Q: What is the target?

A: It is a molybdate transport system regulatory protein from Desulfonauticus, possibly just one domain. The binder is a nanobody. All structures and binding effects here are predictions, and no design has been made or tested.

Q: Where do they meet? These are the sequences, each numbered sequentially.

Target: MKDVRFKMRLWFEDEQGRIIFGPGRALLLQKVKECGSLNKAAKELGMSYRAAWGKIKASEEVLNQKLLAKTEGSKSFTLTEIGLQILEKYENWRNSVYEFAQKEANFFPKIKENL

Starting nanobody: QVQLQESGGGLVQAGGSLRLSCAASGTVLRYYEVGWYRQAPGKEREFVATISRRVPNQYADSVKGRFTISRDNAKNTVYLQMNSLKPEDTAVYYCAVDDLFSPNSDYWGQGTQVTVSS

Structure prediction before any mutation:
């Protein structure tokens, strides 16, 4: 109302406006890295496995790259080398963009009503 | 699918207190920014408070010092403690969570009525 609050959302789209990669997919891949499998990552995030799988497969189709692959001795998916690289580069990029945007988001004066 | 349910509203005298709850299913609130908003009759919905894991809690100036947002991760629930209530706080209160996979969409609860009598 009187104070301005900074908020930002960032994502990547294909030419048709479909979401390819953003904060949700980054969080999902981060949980795959932490949990060691897509199934456990989906469970941790409160998502169905099919929904989690579908989000990643959509990204893979546009990128023409596998972000997840099956682990030897397991039927579960984990991060590929490419998947890890994209995740790390995305997070570094997002953090840098956020820091810049936050630092520069002070061009609205604070307005106080003196009544 | 994500579902949010507010509770804890009701009728209270000015100067009183209420605690609102926002319980979630289909998502895990600890990873998300969760906000409380309110809408009085005939007015636009307005921001009340937010909690997230990366930044300090934020409050609208009109509630600062009187309201406290908090989270219980074990119960997957976010709370809004409302103290020193005023008639001007009368509104339907909603909790909302960003949809990280569809940034043009948010999830909202059904709302809970808070009525503060003078």
């Amino acid at each position: 109302m009187k104070d301005v609050r900074f908020k930002m959302r960032l994502w990547f789209e294909d030419e048709q406006g479909r979401i390819i990669f953003g904060p949700g997919r980054a969080l999902l891949l981060q949980k795959v890295k932490e949990c060691g499998s897509l199934n456990k990552a989906a469970k941790e995030l409160g998502m169905s496995y099919r929904a989690a799988w579908g989000k990643i497969k959509a990204s893979e189709e546009v990128l023409n790259q596998k972000l997840l692959a099956k682990t030897e001795g397991s039927k579960s998916f984990t991060l590929t080398e490419i998947g890890l690289q994209i995740l790390e580069k995305y997070e570094n990029w997002r953090n840098s963009v956020y820091e810049f945007a936050q630092k520069e988001a002070n061009f609205f004066p604070k307005i106080k009503e003196n009544l | 699918q994500v579902q949010l349910q507010e509770s804890g509203g009701g009728l209270v005298q000015a100067g009183g207190s209420l605690r609102l709850s926002c319980a979630a299913s289909g998502t895990v609130l600890r990873y998300y920014e969760v906000g409380w908003y309110r809408q009085a009759p005939g007015k636009e919905r307005e921001f009340v408070a937010t909690i997230s894991r990366r930044v300090p809690n934020q409050y609208a100036d009109s509630v600062k010092g009187r309201f406290t947002i908090s989270r219980d991760n074990a119960k997957n629930t976010v709370y809004l403690q409302m103290n020193s209530l005023k008639p001007e706080d009368t509104a339907v209160y909603y909790c909302a969570v960003d949809d990280l996979f569809s940034p043009n969409s948010d999830y909202w609860g059904q709302g809970t009525q808070v009525t503060v009598s003078s």

A: The modelled site combines a basic stretch (target Arg5, Lys7 and Arg9), neighboring Trp11 and Ile19, and a helical surface including Pro23, Gly24, Leu27, Glu44 and Leu45. Each step edits the nanobody's best design so far, called the parent.

Q: Step 1 changes valine 55 to tyrosine in CDR2 and asparagine 104 to histidine in CDR3. Val55 grazes target Tyr98, and Asn104 grazes target Arg9 and Trp11. Is this expected to enhance or reduce affinity?

A: Neither is expected, so the parent stays. Tyr55 lies against target Tyr98 and hydrogen-bonds to Arg94, while His104 rests on target Trp11. These added contacts bring no clear benefit.

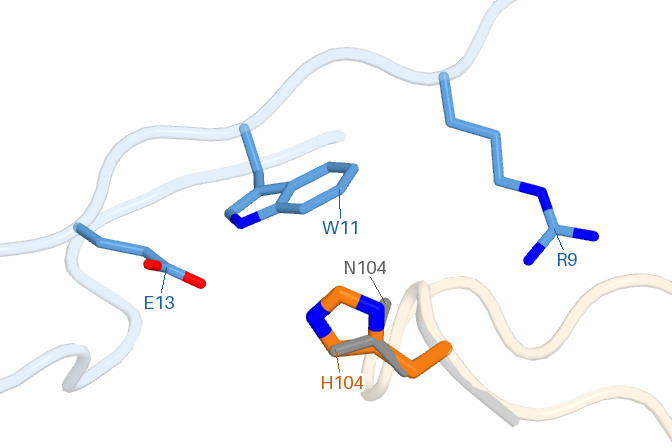
Asparagine 104 to histidine near target Arg9, Trp11 and Glu13, with the old side chain gray, the new one orange and target residues blue. Each close-up shows one of several predicted models, with close polar atoms joined by dashes; a bond that most other predictions lack is treated as absent in the text.

Q: Step 2 changes valine 28 to histidine in CDR1 and aspartate 98 to serine in CDR3. Val28 rests on target Leu45, and Asp98 forms salt bridges with target Lys7 and Arg9. What affinity change is expected?

A: None to speak of, and the parent stands. His28 hydrogen-bonds to the backbone of target Glu44 and touches Leu45 and Gly46. Ser98 gives up the salt bridges, so a gain may be offsetting a loss.

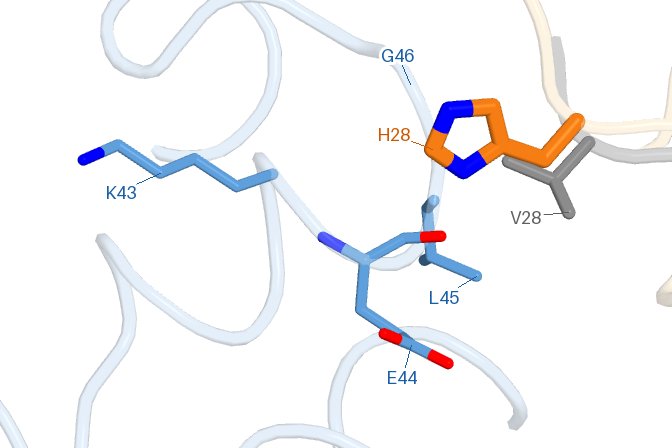
Valine 28 to histidine near target Glu44, Leu45 and Gly46.

Q: Step 3 changes valine 28 to alanine, glutamine 58 to lysine, aspartate 98 to serine and proline 103 to threonine. Gln58, in CDR2, brushes target Arg5. Pro103, in CDR3, sits on target Trp11 and Ile19, its backbone hydrogen-bonded to Arg9. Is this worth synthesizing for tighter binding?

A: No, it is predicted to bind worse. It has no reliable pose, so explanations are tentative, but losing proline's rigid ring may loosen the loop.

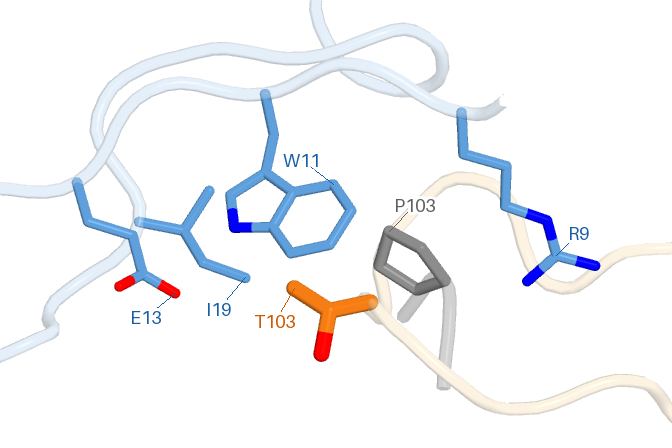
Proline 103 to threonine near target Arg9, Trp11 and Ile19.

Q: Step 4 changes tyrosine 31 to histidine, leucine 100 to isoleucine, proline 103 to isoleucine and serine 105 to glutamine. Tyr31, in CDR1, contacts target Leu27, Lys31 and Leu45 and hydrogen-bonds to Glu44. In CDR3, Leu100 covers target Pro23 and bonds backbone to backbone with Gly24, while Ser105 skims Arg9. Does this strengthen or weaken the complex?

A: It is predicted to weaken it, leaving the placement uncertain. Several well-seated residues change together, so none can be singled out.

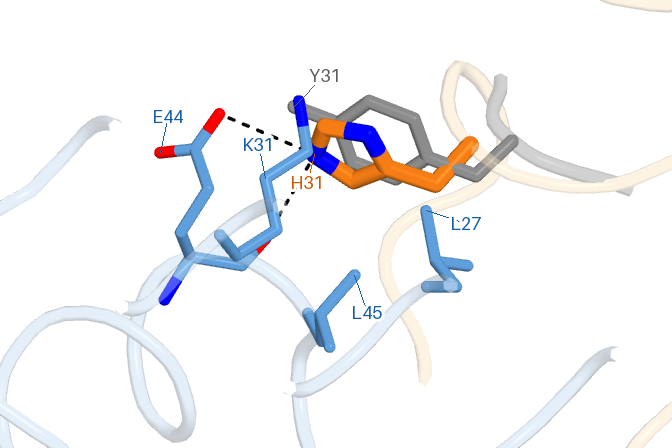
Tyrosine 31 to histidine near target Leu27, Lys31, Glu44 and Leu45.

Q: Step 5 changes tyrosine 31 to phenylalanine and serine 105 to alanine, removing hydroxyls beside target Glu44 and Arg9. How does it fare against the parent?

A: It fares worse in the prediction, with no dependable pose. Since Ser105 makes so little contact, the lost hydrogen bond to target Glu44 is the likelier cause.

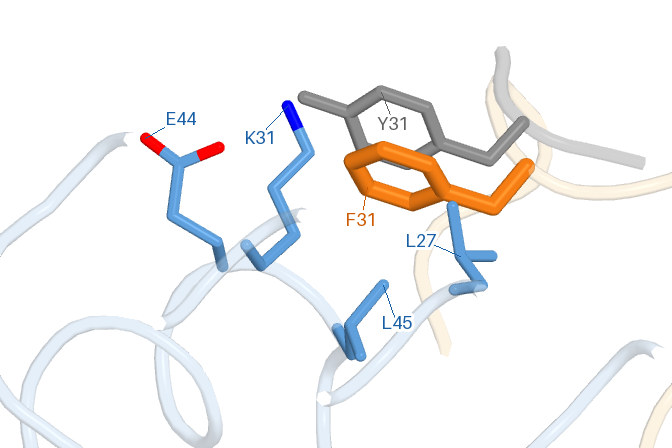
Tyrosine 31 to phenylalanine near target Leu27, Lys31, Glu44 and Leu45.

Q: Step 6 changes glycine 26 to serine, at CDR1's faint contact with target Gly46, and proline 103 to isoleucine, over target Trp11. Is it expected to enhance or reduce affinity?

A: A reduction is expected, and the binding mode is unclear. Isoleucine is nonpolar but cannot constrain the backbone as proline does. Losing glycine's flexibility could also matter.

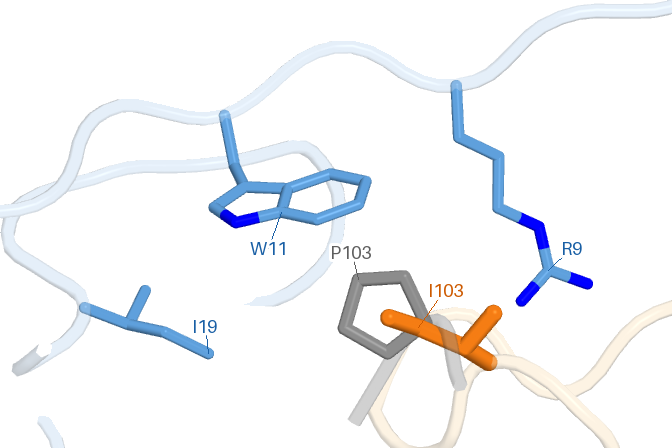
Proline 103 to isoleucine near target Arg9, Trp11 and Ile19.

Q: Step 7 changes arginine 54 to methionine and proline 103 to valine. Arg54, in CDR2, lies near the like charge of target Arg94. What affinity change is expected?

A: A large decrease, without a trustworthy pose. Any relief from repulsion seems outweighed, perhaps by the loss of proline against target Trp11.

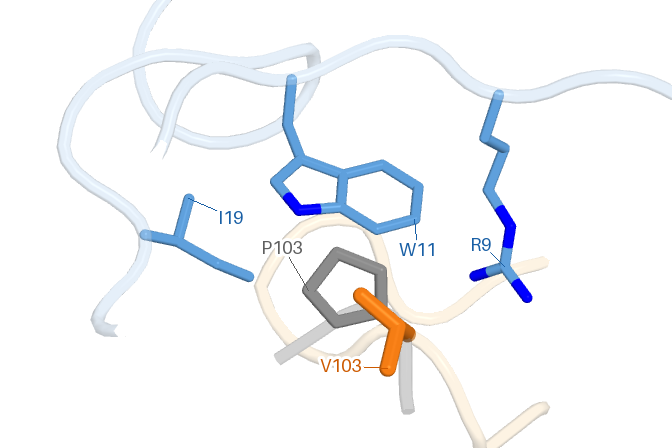
Proline 103 to valine near target Arg9, Trp11 and Ile19.

Q: Step 8 changes tyrosine 31 to aspartate, threonine 50 to tyrosine, phenylalanine 101 to aspartate and proline 103 to isoleucine. Thr50, in CDR2, grazes target Arg5. Phe101, in CDR3, nestles against target Gly24, Arg25, Met47 and Lys55. Is this worth making for tighter binding?

A: No, predicted binding is far worse, and no pose is convincing. Swapping aromatic rings for small charged groups probably sacrifices packing, and Asp31 could repel target Glu44.

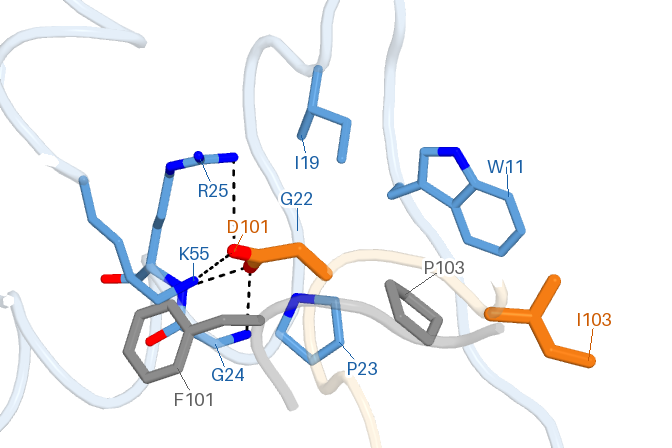
Phenylalanine 101 to aspartate and proline 103 to isoleucine near target Trp11, Ile19, Gly24, Arg25 and Lys55.

Q: Step 9 changes tyrosine 31 to serine and leucine 100 to proline, where the parent meets target Glu44 and Gly24. Does this strengthen or weaken the complex?

A: The modelled complex is weaker and its geometry uncertain. Serine is probably too short to replace tyrosine, and proline lacks a backbone NH, which could cost the bond with target Gly24.

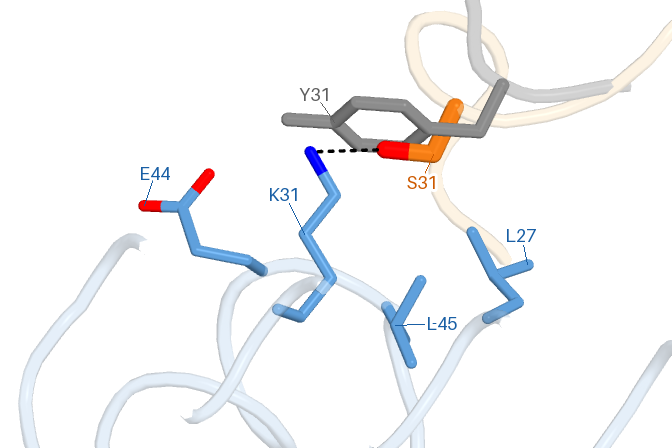
Tyrosine 31 to serine near target Leu27, Lys31, Glu44 and Leu45.

Q: Step 10 changes threonine 27 to aspartate and proline 103 to alanine. Thr27, in CDR1, lightly touches target Leu45 and Gly46. How does this compare with the parent?

A: It is predicted to fare much worse, with no settled pose. Alanine offers target Trp11 less surface and the loop less rigidity, though Asp27 may share the blame.

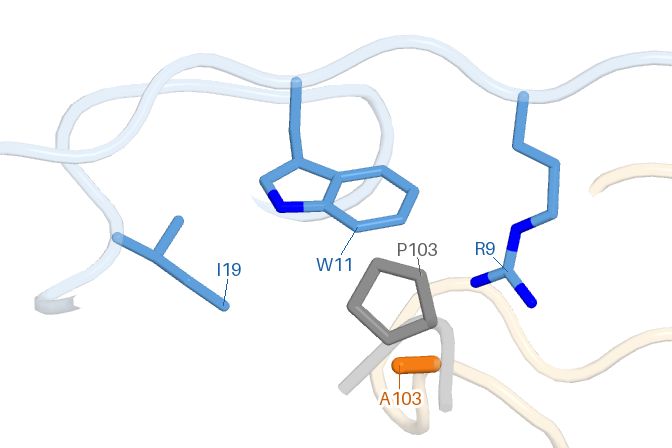
Proline 103 to alanine near target Arg9, Trp11 and Ile19.

Q: Step 11 changes arginine 54 to asparagine, near target Arg94, and aspartate 98 to leucine, at the salt bridges to target Lys7 and Arg9. Should affinity rise or fall?

A: It is expected to fall, and the pose is doubtful. Leucine may suit these charged neighbors poorly. Lost charge alone is an incomplete explanation, since step 2 tolerates serine there.

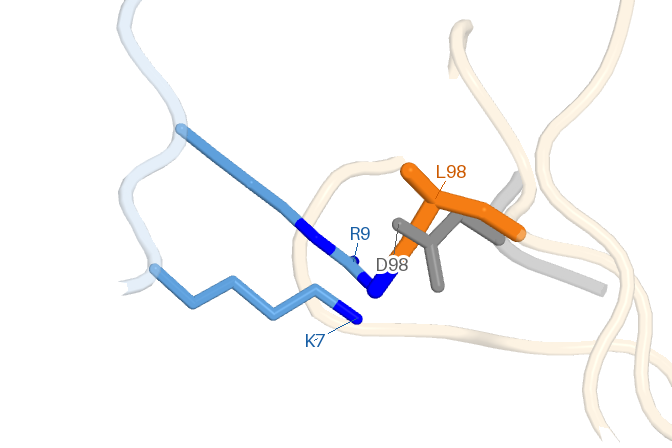
Aspartate 98 to leucine near target Lys7 and Arg9.

Q: Step 12 changes tyrosine 32 to asparagine and arginine 54 to tyrosine. Tyr32, in CDR1, only brushes target Leu45, and Arg54 neighbors target Arg94. What affinity change is expected?

A: A steep drop, with no reliable placement. The parent's contacts do not explain it, although Tyr32 might support the nanobody's own loops.

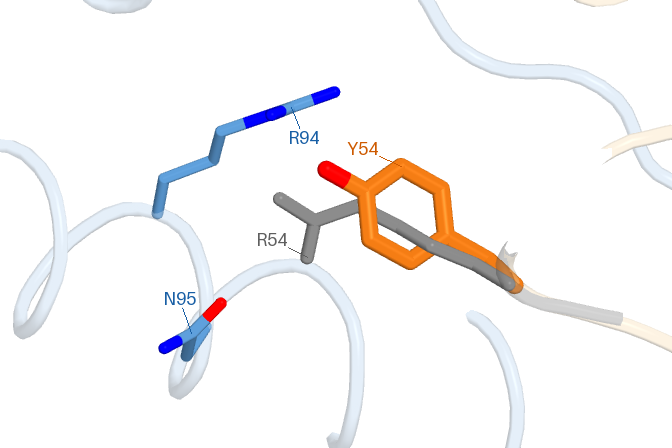
Arginine 54 to tyrosine, overlaid on the parent's pose, near target Arg94 and Asn95.

Q: Step 13 changes tyrosine 31 to serine and leucine 100 to aspartate, over target Leu27 and Pro23. Is it worth synthesizing for tighter binding?

A: No, it is predicted to bind far worse and lacks a credible pose. Step 9 shares Ser31 and suffers less, suggesting that a charge against nonpolar target Pro23 is especially costly.

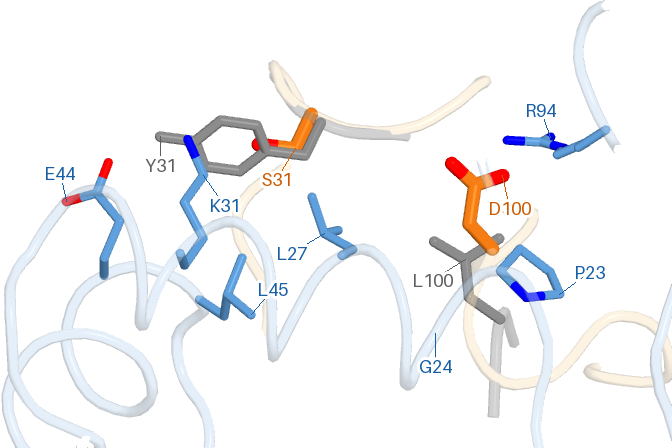
Leucine 100 to aspartate and tyrosine 31 to serine, overlaid on the parent's pose, near target Pro23, Gly24, Leu27 and Glu44.

Q: Step 14 changes glycine 26 to tyrosine, arginine 54 to leucine, leucine 100 to phenylalanine and asparagine 104 to glutamate. The old residues lie by target Gly46, Arg94, Pro23 and Trp11, respectively. Is the complex stronger or weaker?

A: It is predicted to be much weaker, with its arrangement unresolved. Phe100 may crowd target Pro23, and Glu104 may repel target Glu13, but neither edit is isolated.

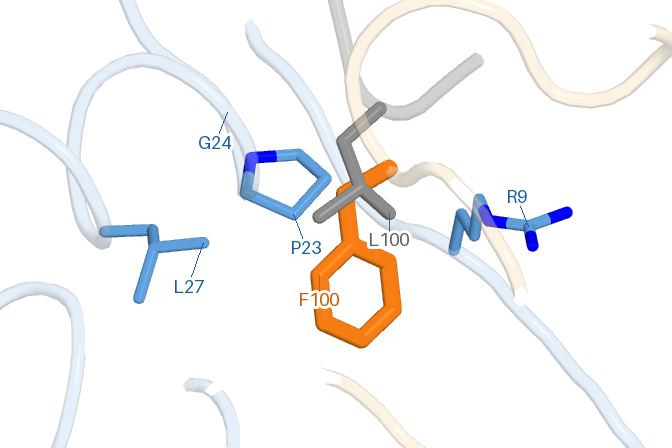
Leucine 100 to phenylalanine near target Pro23, Gly24 and Leu27.

Q: Step 15 changes serine 102 to aspartate and asparagine 104 to arginine. In CDR3, Ser102 skims target Ile19, and Asn104 skims target Arg9 and Trp11. How does this fare?

A: It fares better in the prediction and becomes the parent. Arg104 lies along target Trp11 and Ile19 and forms a salt bridge with Glu13. Asp102 also contacts target Ile19, while Pro103 shifts its packing from there to Arg9. Arginine's long stem and charged tip plausibly suit this mixed patch, though either edit may contribute.

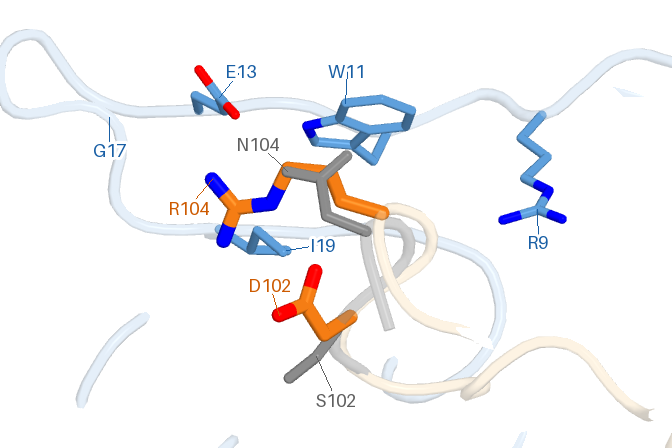
Asparagine 104 to arginine and serine 102 to aspartate near target Trp11, Glu13 and Ile19.

Q: Step 16 changes valine 28 to asparagine, arginine 54 to aspartate, valine 55 to glycine and aspartate 98 to glutamate. In this parent, Val28 rests on target Leu45, Val55 rests on target Tyr98, and Asp98 pairs with target Lys7 and Arg9. Arg54 bonds with target Glu91 and Asn95 but presses against Arg94. Is this expected to enhance or reduce affinity?

A: It is expected to enhance it, and all four edits carry forward. Asn28 keeps touching target Leu45 and hydrogen-bonds to the backbones of Glu44 and Leu45. Glu98 retains the salt bridge to target Arg9, while Asp54 and Gly55 make no lasting contact. Firmer CDR1 anchoring and less repulsion may both help.

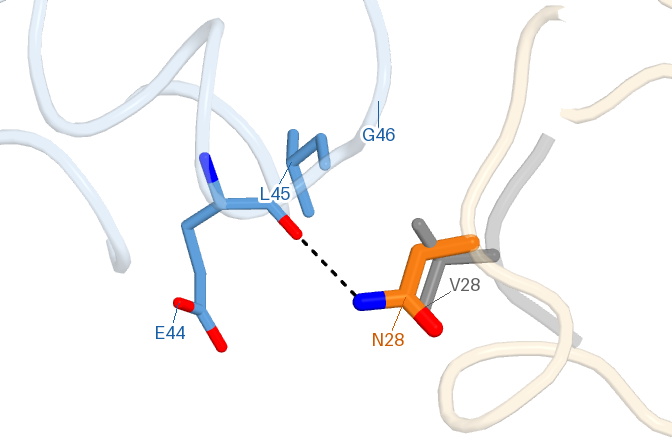
Valine 28 to asparagine near target Glu44, Leu45 and Gly46.

Q: Step 17 changes asparagine 28 to aspartate and glutamate 98 to glutamine, at those bonds to the target's backbone and Arg9. What affinity change is expected?

A: A large decrease, so the parent stays. Asp28 barely reaches target Glu44 and Leu45, probably because its side chain cannot donate a hydrogen bond and is repelled by Glu44. Gln98 still touches target Arg9 but loses the salt bridge. Arg104 also loses a hydrogen bond to the backbone of target Gly17.

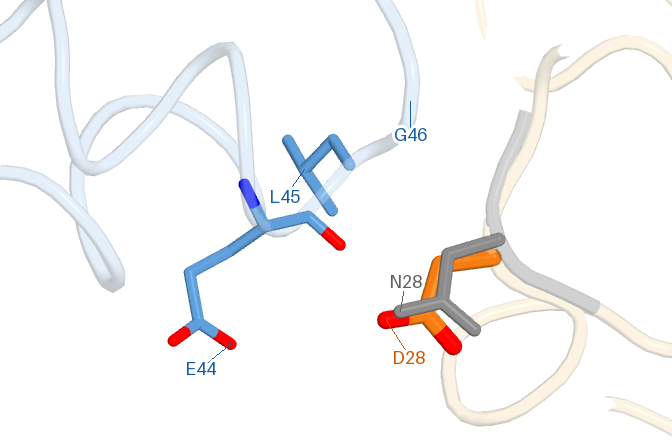
Asparagine 28 to aspartate near target Glu44, Leu45 and Gly46.

Q: Which design is best overall?

A: The one from step 16, carrying Asn28, Asp54, Gly55, Glu98, Asp102 and Arg104. It is predicted to bind far better than the start, with moderate confidence in its interface.

Final nanobody: QVQLQESGGGLVQAGGSLRLSCAASGTNLRYYEVGWYRQAPGKEREFVATISRDGPNQYADSVKGRFTISRDNAKNTVYLQMNSLKPEDTAVYYCAVEDLFDPRSDYWGQGTQVTVSS

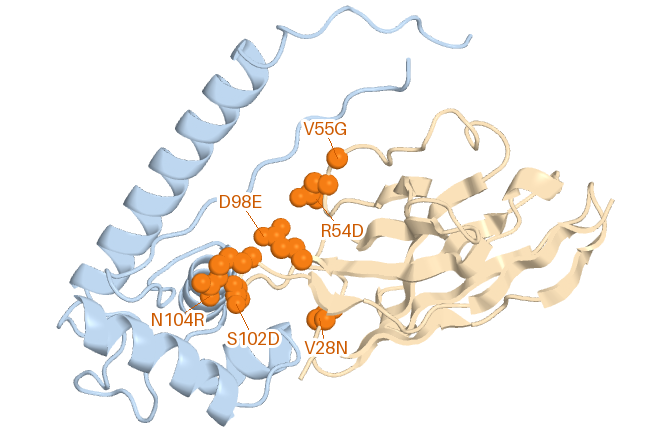
The final complex, with the target pale blue, the binder pale orange and side chains that differ from the start as orange spheres.

Q: What does this target want from a binder?

A: In CDR1, the predictions favor Tyr31, with its ring against target Leu27 and Leu45 and its hydroxyl at Glu44, plus a neutral hydrogen-bond donor such as Asn28 facing the target's backbone.

In CDR3, they favor Leu100 on target Pro23, aromatic Phe101 against target Gly24, Arg25 and Met47, and rigid Pro103 on target Trp11. Around this core, acidic Glu98 and Asp106 pair with target Arg9, and long, basic Arg104 reaches target Glu13. Side-chain contacts from binder positions 54 and 55 appear dispensable.

The predictions argue against replacing the binder's Tyr31, Leu100 or Pro103, even conservatively, and against placing acids beside target Glu44 or on nonpolar contacts. Every step combines edits, so each single-residue preference remains an inference.